# Fitting an antibody to the helical face of a VbhA domain protein

The surface this antibody Fv covered was mostly helix, with a charged stretch beside a patch of leucines and tyrosines. It belongs to an antitoxin VbhA domain-containing protein.

Target sequence: MYANHEYKSSGIFLDKDIDIVKTAYEAVVSGERDPALSRADVARYVLKMYDRGVVNPSKLQQLAALYFRTKLRVG

Starting antibody: VH: QVQLQQPGAELVKPGASVKLSCKASGYIFTIYDMNWVKQRPGQGLEWIGNIFPGPGSTNYNERFKSKATLTVDTSSSTAYMQLSSLTSDDSAVYYCARESVATGGLYYWGQGTLVTVSA VL: EIVMTQAAPSVPVTPGESVSISCRSSKSLLDFFGVSQLYWFLQRPGQSPQLLIYRASNRYSGVPDRFSGSGSGTAFTLRISRVEAEDVGVYYCLQSNLEPLTFGAGTKLELK

Predicted structure:
């Protein structure tokens, strides 16, 4: 159950919306070893950009990686 | 270094429009929201809205929807706010501001543009 | 819209004294991860606002350790120990949990 006011404010997220957001989130956090990276901040940013119309999975992942200066890599 | 450069002042007549600029440098302009904040003399801060320069999408404080229009020119890394139908209530300092990845919020601020609406 | 209330418009202080500035929100500022999206700024005369505290309790790099933030949800406090002359200005709280972003009305710190 989600308790975030921003996250659940719409109540209209479809399963596919959740999957796209979750996939982009995981792509950024799984490739990053910096302990200062806030996983919460990654999730907020990805959700924000999805809500702003960046709904293509590849573009969302690339945008998030660039924002957090995280390359989509296994390091 | 992240810098947000704004003109220091604008003197305008009632009923006119003014277009305020905020030139960004030291970062990738298209991936961060640019926010605009109003401060009347001796008073507090009001959030006007923001623009996401990549897609150009905007969110406005309802109080400012009929007053302010936010745009960007990505080729010059410059954000703009046009204020229309100016009155004395629009006399204020207007800031542009950007979040920091590390902190969130509004960490980077321009120096502000003082708009004076005078007959 | 989330209303931010700073009940005290000004606080007079003697140098070396410790003070607290309060900020309350009309709705919880906790995000999905249980983090309060509350920020404290100082605006010195003639300057742009300057970030002091982020996410309720985190001191930004370079901010003196005499500044500390506390609170969660709807009630927040900025504490300034051993006030110095350079601390004079107006302190604002900001919430970024829900658009429109909203500021408190400000609390002016003045030396006696």
């Amino acid at each position: 159950m989600y308790a975030n006011h921003e996250y659940k404010s719409s109540g209209i997220f479809l399963d596919k919306d959740i999957d796209i957001v979750k996939t982009a989130y995981e792509a950024v956090v799984s490739g990053e070893r910096d302990p200062a990276l806030s996983r919460a901040d990654v999730a907020r940013y990805v959700l924000k950009m999805y809500d702003r119309g960046v709904v293509n999975p590849s573009k969302l992942q690339q945008l998030a990686a660039l924002y957090f200066r995280t390359k989509l890599r296994v390091g | 270094q992240v810098q947000l450069q704004q003109p220091g002042a604008e003197l305008v007549k009632p009923g006119a429009s003014v277009k305020l600029s905020c030139k960004a440098s030291g970062y990738i302009f298209t991936i961060y929201d640019m926010n605009w904040v109003k401060q009347r003399p001796g008073q507090g801060l009001e959030w006007i809205g923001n623009i996401f320069p990549g897609p150009g999408s905007t969110n406005y404080n309802e109080r400012f929807k009929s007053k302010a229009t936010l745009t960007v020119d990505t080729s010059s890394s410059t954000a703009y706010m046009q204020l229309s139908s100016l009155t004395s209530d629009d006399s204020a300092v207007y800031y542009c501001a950007r979040e920091s990845v590390a902190t969130g919020g509004l960490y980077y601020w321009g120096q502000g543009t003082l708009v004076t609406v005078s007959a | 819209e989330i209303v931010m209330t700073q009940a005290a418009p000004s606080v007079p202080v003697t140098p070396g004294e410790s003070v607290s500035i309060s900020c309350r929100s009309s709705k919880s500022l906790l995000d999905f991860f249980g983090v309060s999206q509350l920020y404290w700024f100082l605006q010195r005369p003639g300057q742009s606002p300057q970030l002091l505290i982020y996410r309720a309790s985190n001191r930004y790099s370079g901010v003196p350790d005499r500044f500390s933030g506390s609170g969660s949800g709807t009630a927040f406090t900025l504490r300034i120990s051993r006030v110095e002359a350079e601390d004079v200005g107006v302190y604002y709280c900001l919430q970024s949990n829900l658009e429109p972003l909203t500021f408190g009305a400000g609390t002016k710190l003045e030396l006696k």

Every structure and binding outcome here was computed, and none was measured. A script chose the changes, applying each set to the best design so far, the incumbent. Antibody residues are marked heavy or light and numbered sequentially along each chain; unmarked residues are the target's.

## The edges and center of the site

The first design combined heavy N50G and F52T with light F33T and R55I. Heavy N50 had grazed R52, and heavy F52 lay against M49, R52, V54 and L63. Light F33 covered A40 and A43, while light R55 formed a salt bridge with D41. Predicted engagement fell, and the incumbent stayed. No reliable pose emerged, though shrinking so many side chains plausibly removed too much contact surface.

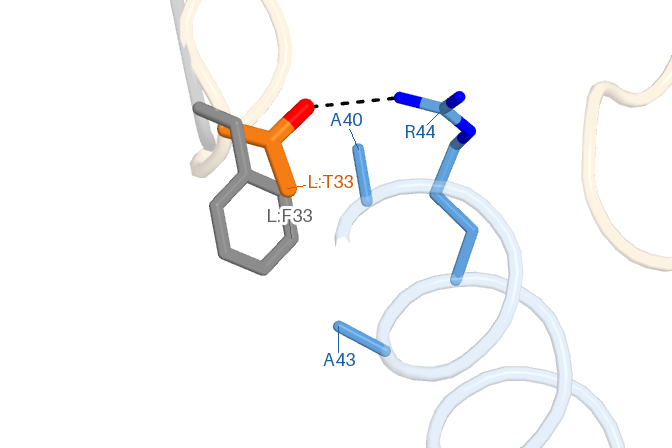
Light F33T near A40, A43 and R44, with the old side chain gray, the new one orange and target residues blue. Each close-up shows one of several predicted models, with close polar atoms joined by dashes; some don't hold up in repeat predictions, and the text doesn't count them.

Next came heavy I28T in CDR-H1, where isoleucine rested on L66, and heavy L106F, at a position without steady target contact. In silico, the pair lowered affinity and was dropped. The binding geometry was uncertain, but polar threonine may be a poorer partner for leucine.

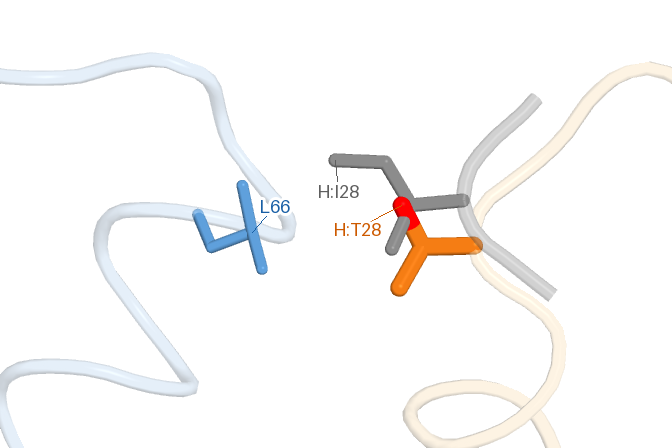
Heavy I28T beside L66.

The third design paired heavy E99I with light S96K. The glutamate had hydrogen-bonded to Y67; the serine made no lasting contact. These changes were likely detrimental to predicted binding and were not kept. The model could not place the antibody with confidence. Isoleucine cannot make that side-chain bond, and an added lysine may suit this largely basic site poorly.

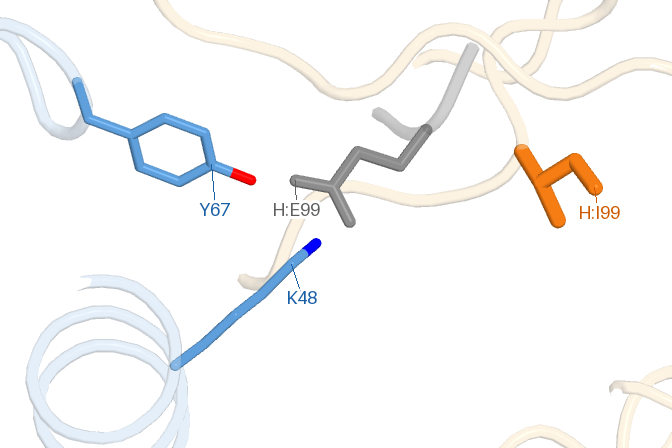
Heavy E99I near K48 and Y67, with the variant laid onto the earlier pose.

Heavy F52L altered the residue spanning M49, R52, V54 and L63, while heavy A102P replaced a CDR-H3 alanine with no steady partner. The model expected improved binding, making this the incumbent. The pose shifted. Heavy L52 kept M49 and R52, and heavy P102 settled against D41, R44, Y45 and Y67. A backbone hydrogen bond from heavy S100 to Y67 replaced the bond from heavy E99. Proline may have stiffened the loop while filling space, though neither change was tested alone.

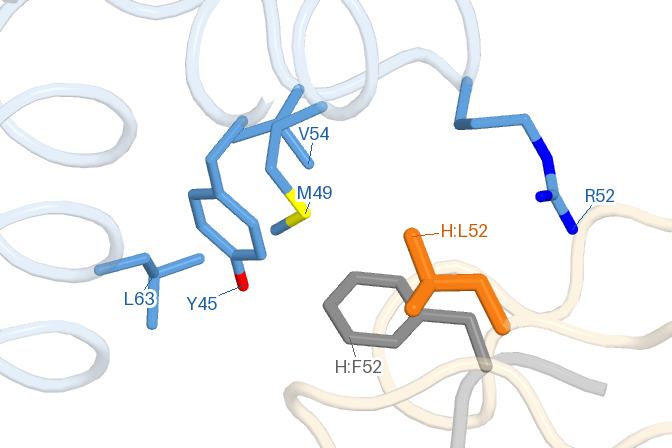
Heavy F52L among Y45, M49, R52, V54 and L63.

## The first loop of each chain

The fifth design introduced heavy D33E and light D31Y. Both aspartates had formed salt bridges, the heavy one with K48 and R52, the light one with R44. Predicted affinity decreased sharply, and the incumbent held. No dependable structure resulted. Glutamate preserves charge and tyrosine does not, so losing the R44 pairing was the more obvious suspect.

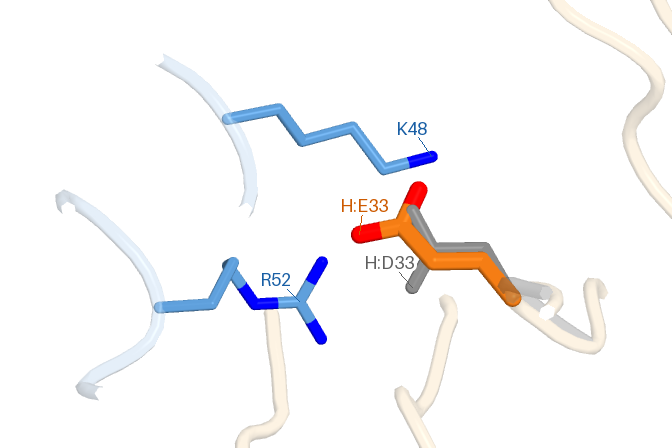
Heavy D33E near K48 and R52, with the variant laid onto the earlier pose.

Heavy I31L came with light V35A and Q37M. The isoleucine had touched L66 and Y67 and hydrogen-bonded to Y45 through its backbone; both light residues only brushed R44. This was a stronger predicted binder and became the incumbent. Heavy L31 kept those contacts and also reached L63, while light M37 leaned on R44. Leucine's different branching may fit the hydrophobic patch better, but the credit could be shared.

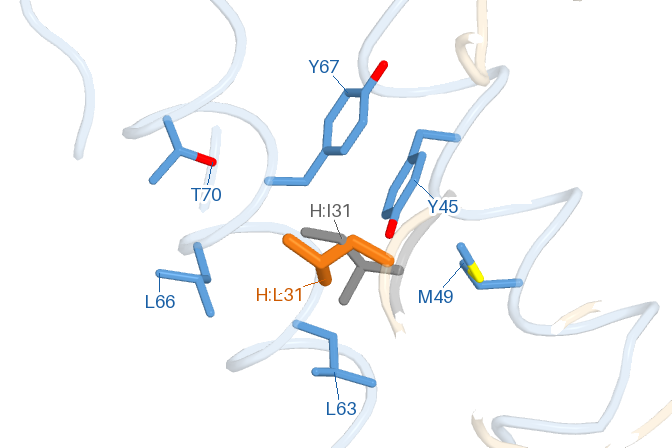
Heavy I31L near Y45, L63, L66 and Y67.

The seventh design made heavy G26P, T30I and Y32H, plus light R55Y. The first two positions lacked steady contacts, and heavy Y32 lay on Y67. Light R55 paired with D41 but sat near the like charge of R44. Computed engagement improved, and all four changes were carried forward. Light Y55 hydrogen-bonded to D41 and rested against R44, plausibly keeping a polar partner while relieving repulsion. Heavy H32 stayed on Y67, heavy I30 skimmed L63, and heavy N50 gained a hydrogen bond to R52.

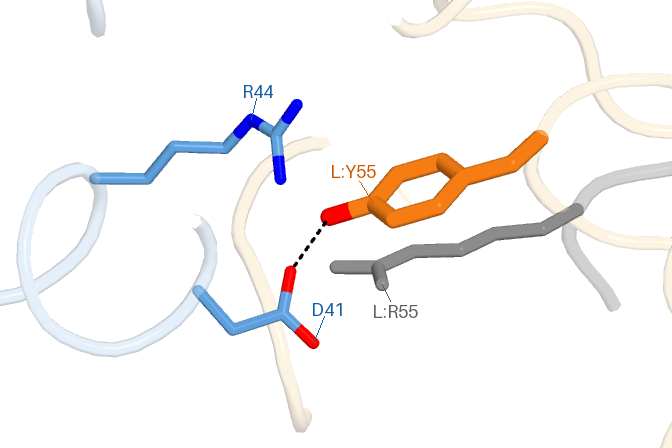
Light R55Y beside D41 and R44.

## Around the target's arginines

Heavy G54A and P55S followed in CDR-H2, where the glycine had no regular partner and the proline touched V54. In silico, they raised affinity, giving a new incumbent. Heavy S55 hydrogen-bonded to the R52 backbone and met G53, while heavy A54 lightly contacted M49, V54, K59 and L63. As the pose shifted, the heavy P102 backbone bonded to K48, heavy T103 reached R44, and heavy V101 gave up contacts around Y67. Serine can donate hydrogen bonds and proline cannot, which may suit the exposed backbone at this helix end.

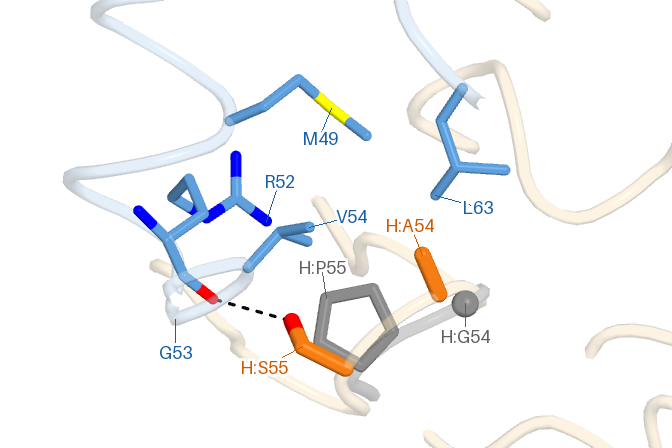
Heavy G54A and P55S near M49, R52, G53, V54 and L63.

The ninth design joined heavy N50S, at the asparagine bonded to R52, with light D31Y, at the aspartate paired with R44. The pair was predicted to be strongly detrimental and was discarded. Heavy S50 scarcely reached R52, and light Y31 lay against R44 without a salt bridge. Aromatic contact apparently could not make up for the lost polar interactions.

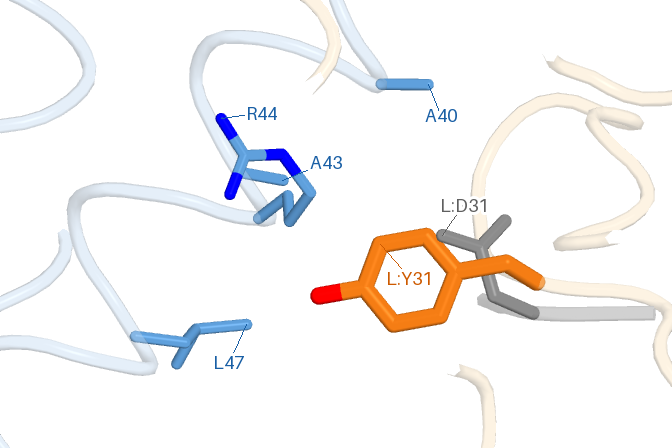
Light D31Y near A40, A43, R44 and L47, with the old binder laid onto the new pose.

Heavy D33E and N59R were then combined with light F33S and Y55M. Heavy D33 had bridged K48 and R52, and heavy N59 grazed R52. Light F33 covered A40, A43, R44 and L47, and light Y55 bonded to D41. The model expected diminished binding, so the incumbent remained. Heavy E33 kept its salt bridges, while heavy R59 paired with D51 but crowded its charge against R52, which lost hydrogen bonds to heavy N50 and S57. Light S33 bonded to R44 but left the hydrophobic patch, and light M55 lost D41. Those losses probably outweighed the new polar contacts.

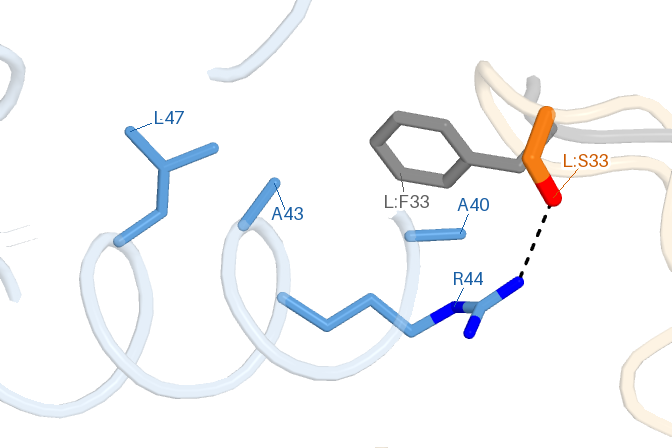
Light F33S near A40, A43, R44 and L47.

The eleventh design used heavy D33Y and light D31F, replacing the partners of K48, R52 and R44. Its predicted affinity dropped steeply, and it was set aside. No trustworthy pose was found, consistent with these basic residues needing acidic partners.

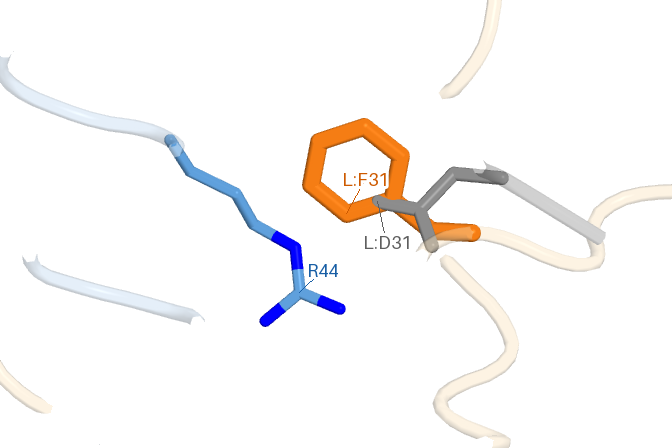
Light D31F beside R44, with the variant laid onto the earlier pose.

## CDR-H3 and its neighbors

Heavy I30L, A54Y, S57Q and V101I came next. Heavy S57 had hydrogen-bonded to R52; the others made glancing contacts, heavy I30 with L63, heavy A54 around V54 and heavy V101 with Y67. The result was a weaker predicted binder and was not retained. Heavy Y54 met V54 and L63, heavy Q57 held R52, and heavy I101 contacted D41 and Y67. However, heavy N50 and S55 lost their bonds to R52, so the extra bulk may have disturbed that network.

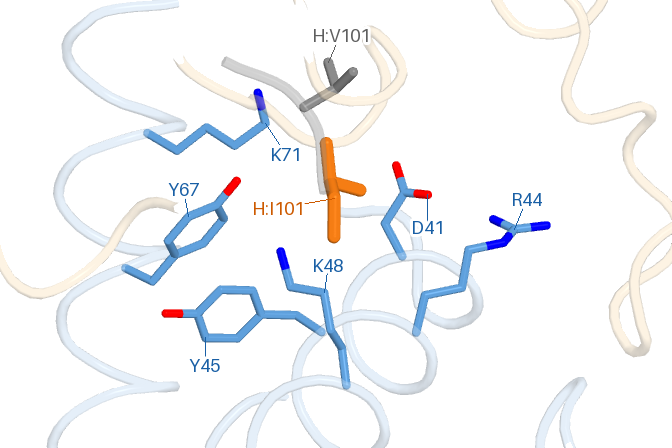
Heavy V101I near D41, R44, Y45, K48, Y67 and K71.

The thirteenth design carried heavy H32S, D33N, S100F and T103D. The original residues had, respectively, rested on Y67, bridged K48 and R52, brushed Y67 and leaned on R44. Modelled engagement was greatly reduced, leaving the incumbent in place. Heavy N33 retained only a hydrogen bond to R52, heavy S32 lost Y67, and heavy D103 merely approached K48. Heavy F100 made a backbone bond to Y67, which probably could not offset the lost salt bridges.

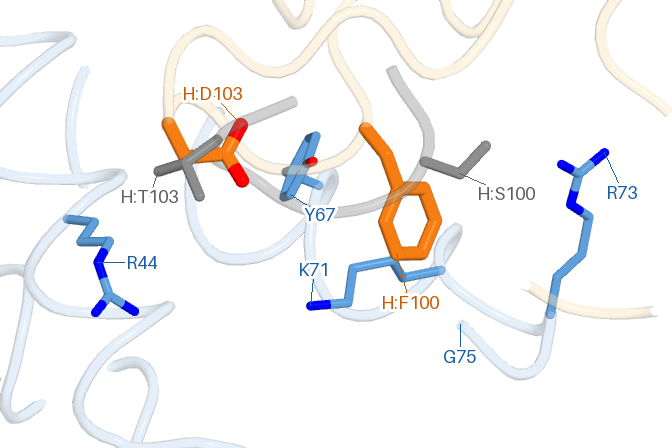
Heavy S100F and T103D near R44, Y67, K71, R73 and G75.

Heavy L52F and P102T were tried with light Y55R. The leucine had touched M49 and R52, the proline D41, R44, Y45 and K48, and the tyrosine D41. In silico, affinity fell substantially, and the changes were rejected. In a shifted pose, heavy F52 reached nothing new, and heavy T102 only skimmed D41 and K71. Light R55 regained its D41 salt bridge but again sat near R44. Looser loop contact and renewed repulsion may both have contributed.

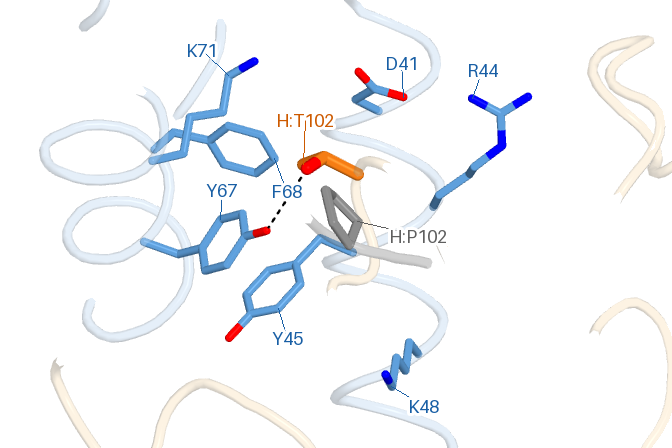
Heavy P102T near D41, R44, Y45, K48, Y67 and K71.

Heavy P102E altered that same proline, alongside light M37Y, where methionine now only grazed R44. The pair was likely detrimental to modelled binding and was not adopted. The pose moved, with heavy E102 bonding to Y67 and touching K71, and light Y37 bonding to R44. The proline's contacts vanished, as did heavy T103's with R44 and light F33's with L47, suggesting that new hydrogen bonds did not repay the lost fit.

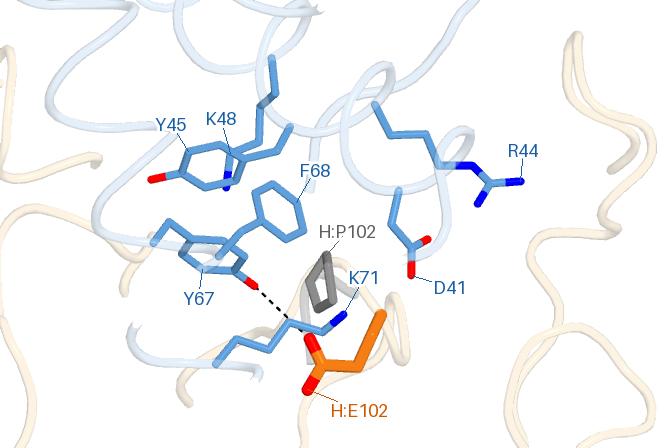
Heavy P102E near D41, R44, Y45, K48, Y67 and K71.

## What this target wants

The eighth design was the best overall, with a confidently modelled interface and far better predicted binding than the start. It carried heavy G26P, T30I, I31L, Y32H, F52L, G54A, P55S and A102P, with light V35A, Q37M and R55Y.

Final antibody: VH: QVQLQQPGAELVKPGASVKLSCKASPYIFILHDMNWVKQRPGQGLEWIGNILPASGSTNYNERFKSKATLTVDTSSSTAYMQLSSLTSDDSAVYYCARESVPTGGLYYWGQGTLVTVSA VL: EIVMTQAAPSVPVTPGESVSISCRSSKSLLDFFGASMLYWFLQRPGQSPQLLIYYASNRYSGVPDRFSGSGSGTAFTLRISRVEAEDVGVYYCLQSNLEPLTFGAGTKLELK

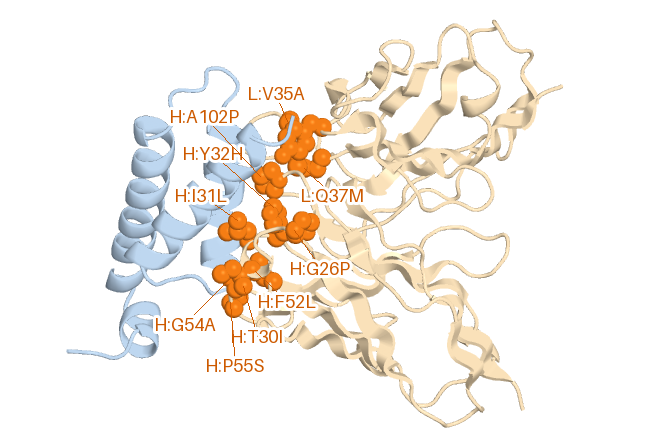
The final complex, with the target pale blue, the binder pale orange and side chains that differ from the start as orange spheres.

Changes always came in groups, so individual preferences remain inferences. The predictions favor acids facing the basic helix: light D31 for R44, heavy D33 for K48 and R52, and heavy E99 for K48. Around R52, they favor compact hydrogen-bonding residues at heavy N50, S55 and S57.

They also favor hydrophobic contact from heavy I28 and L31 around L66, heavy L52 on M49, and light F33 over A40, A43 and L47, with the heavy H32 ring on Y67. Heavy P102 fit against D41, R44 and Y45, and neutral light Y55 served D41. The predictions argue against neutralizing the aspartates, placing positive charge beside R44 or R52, and trading well-fitted hydrophobic side chains for polar ones.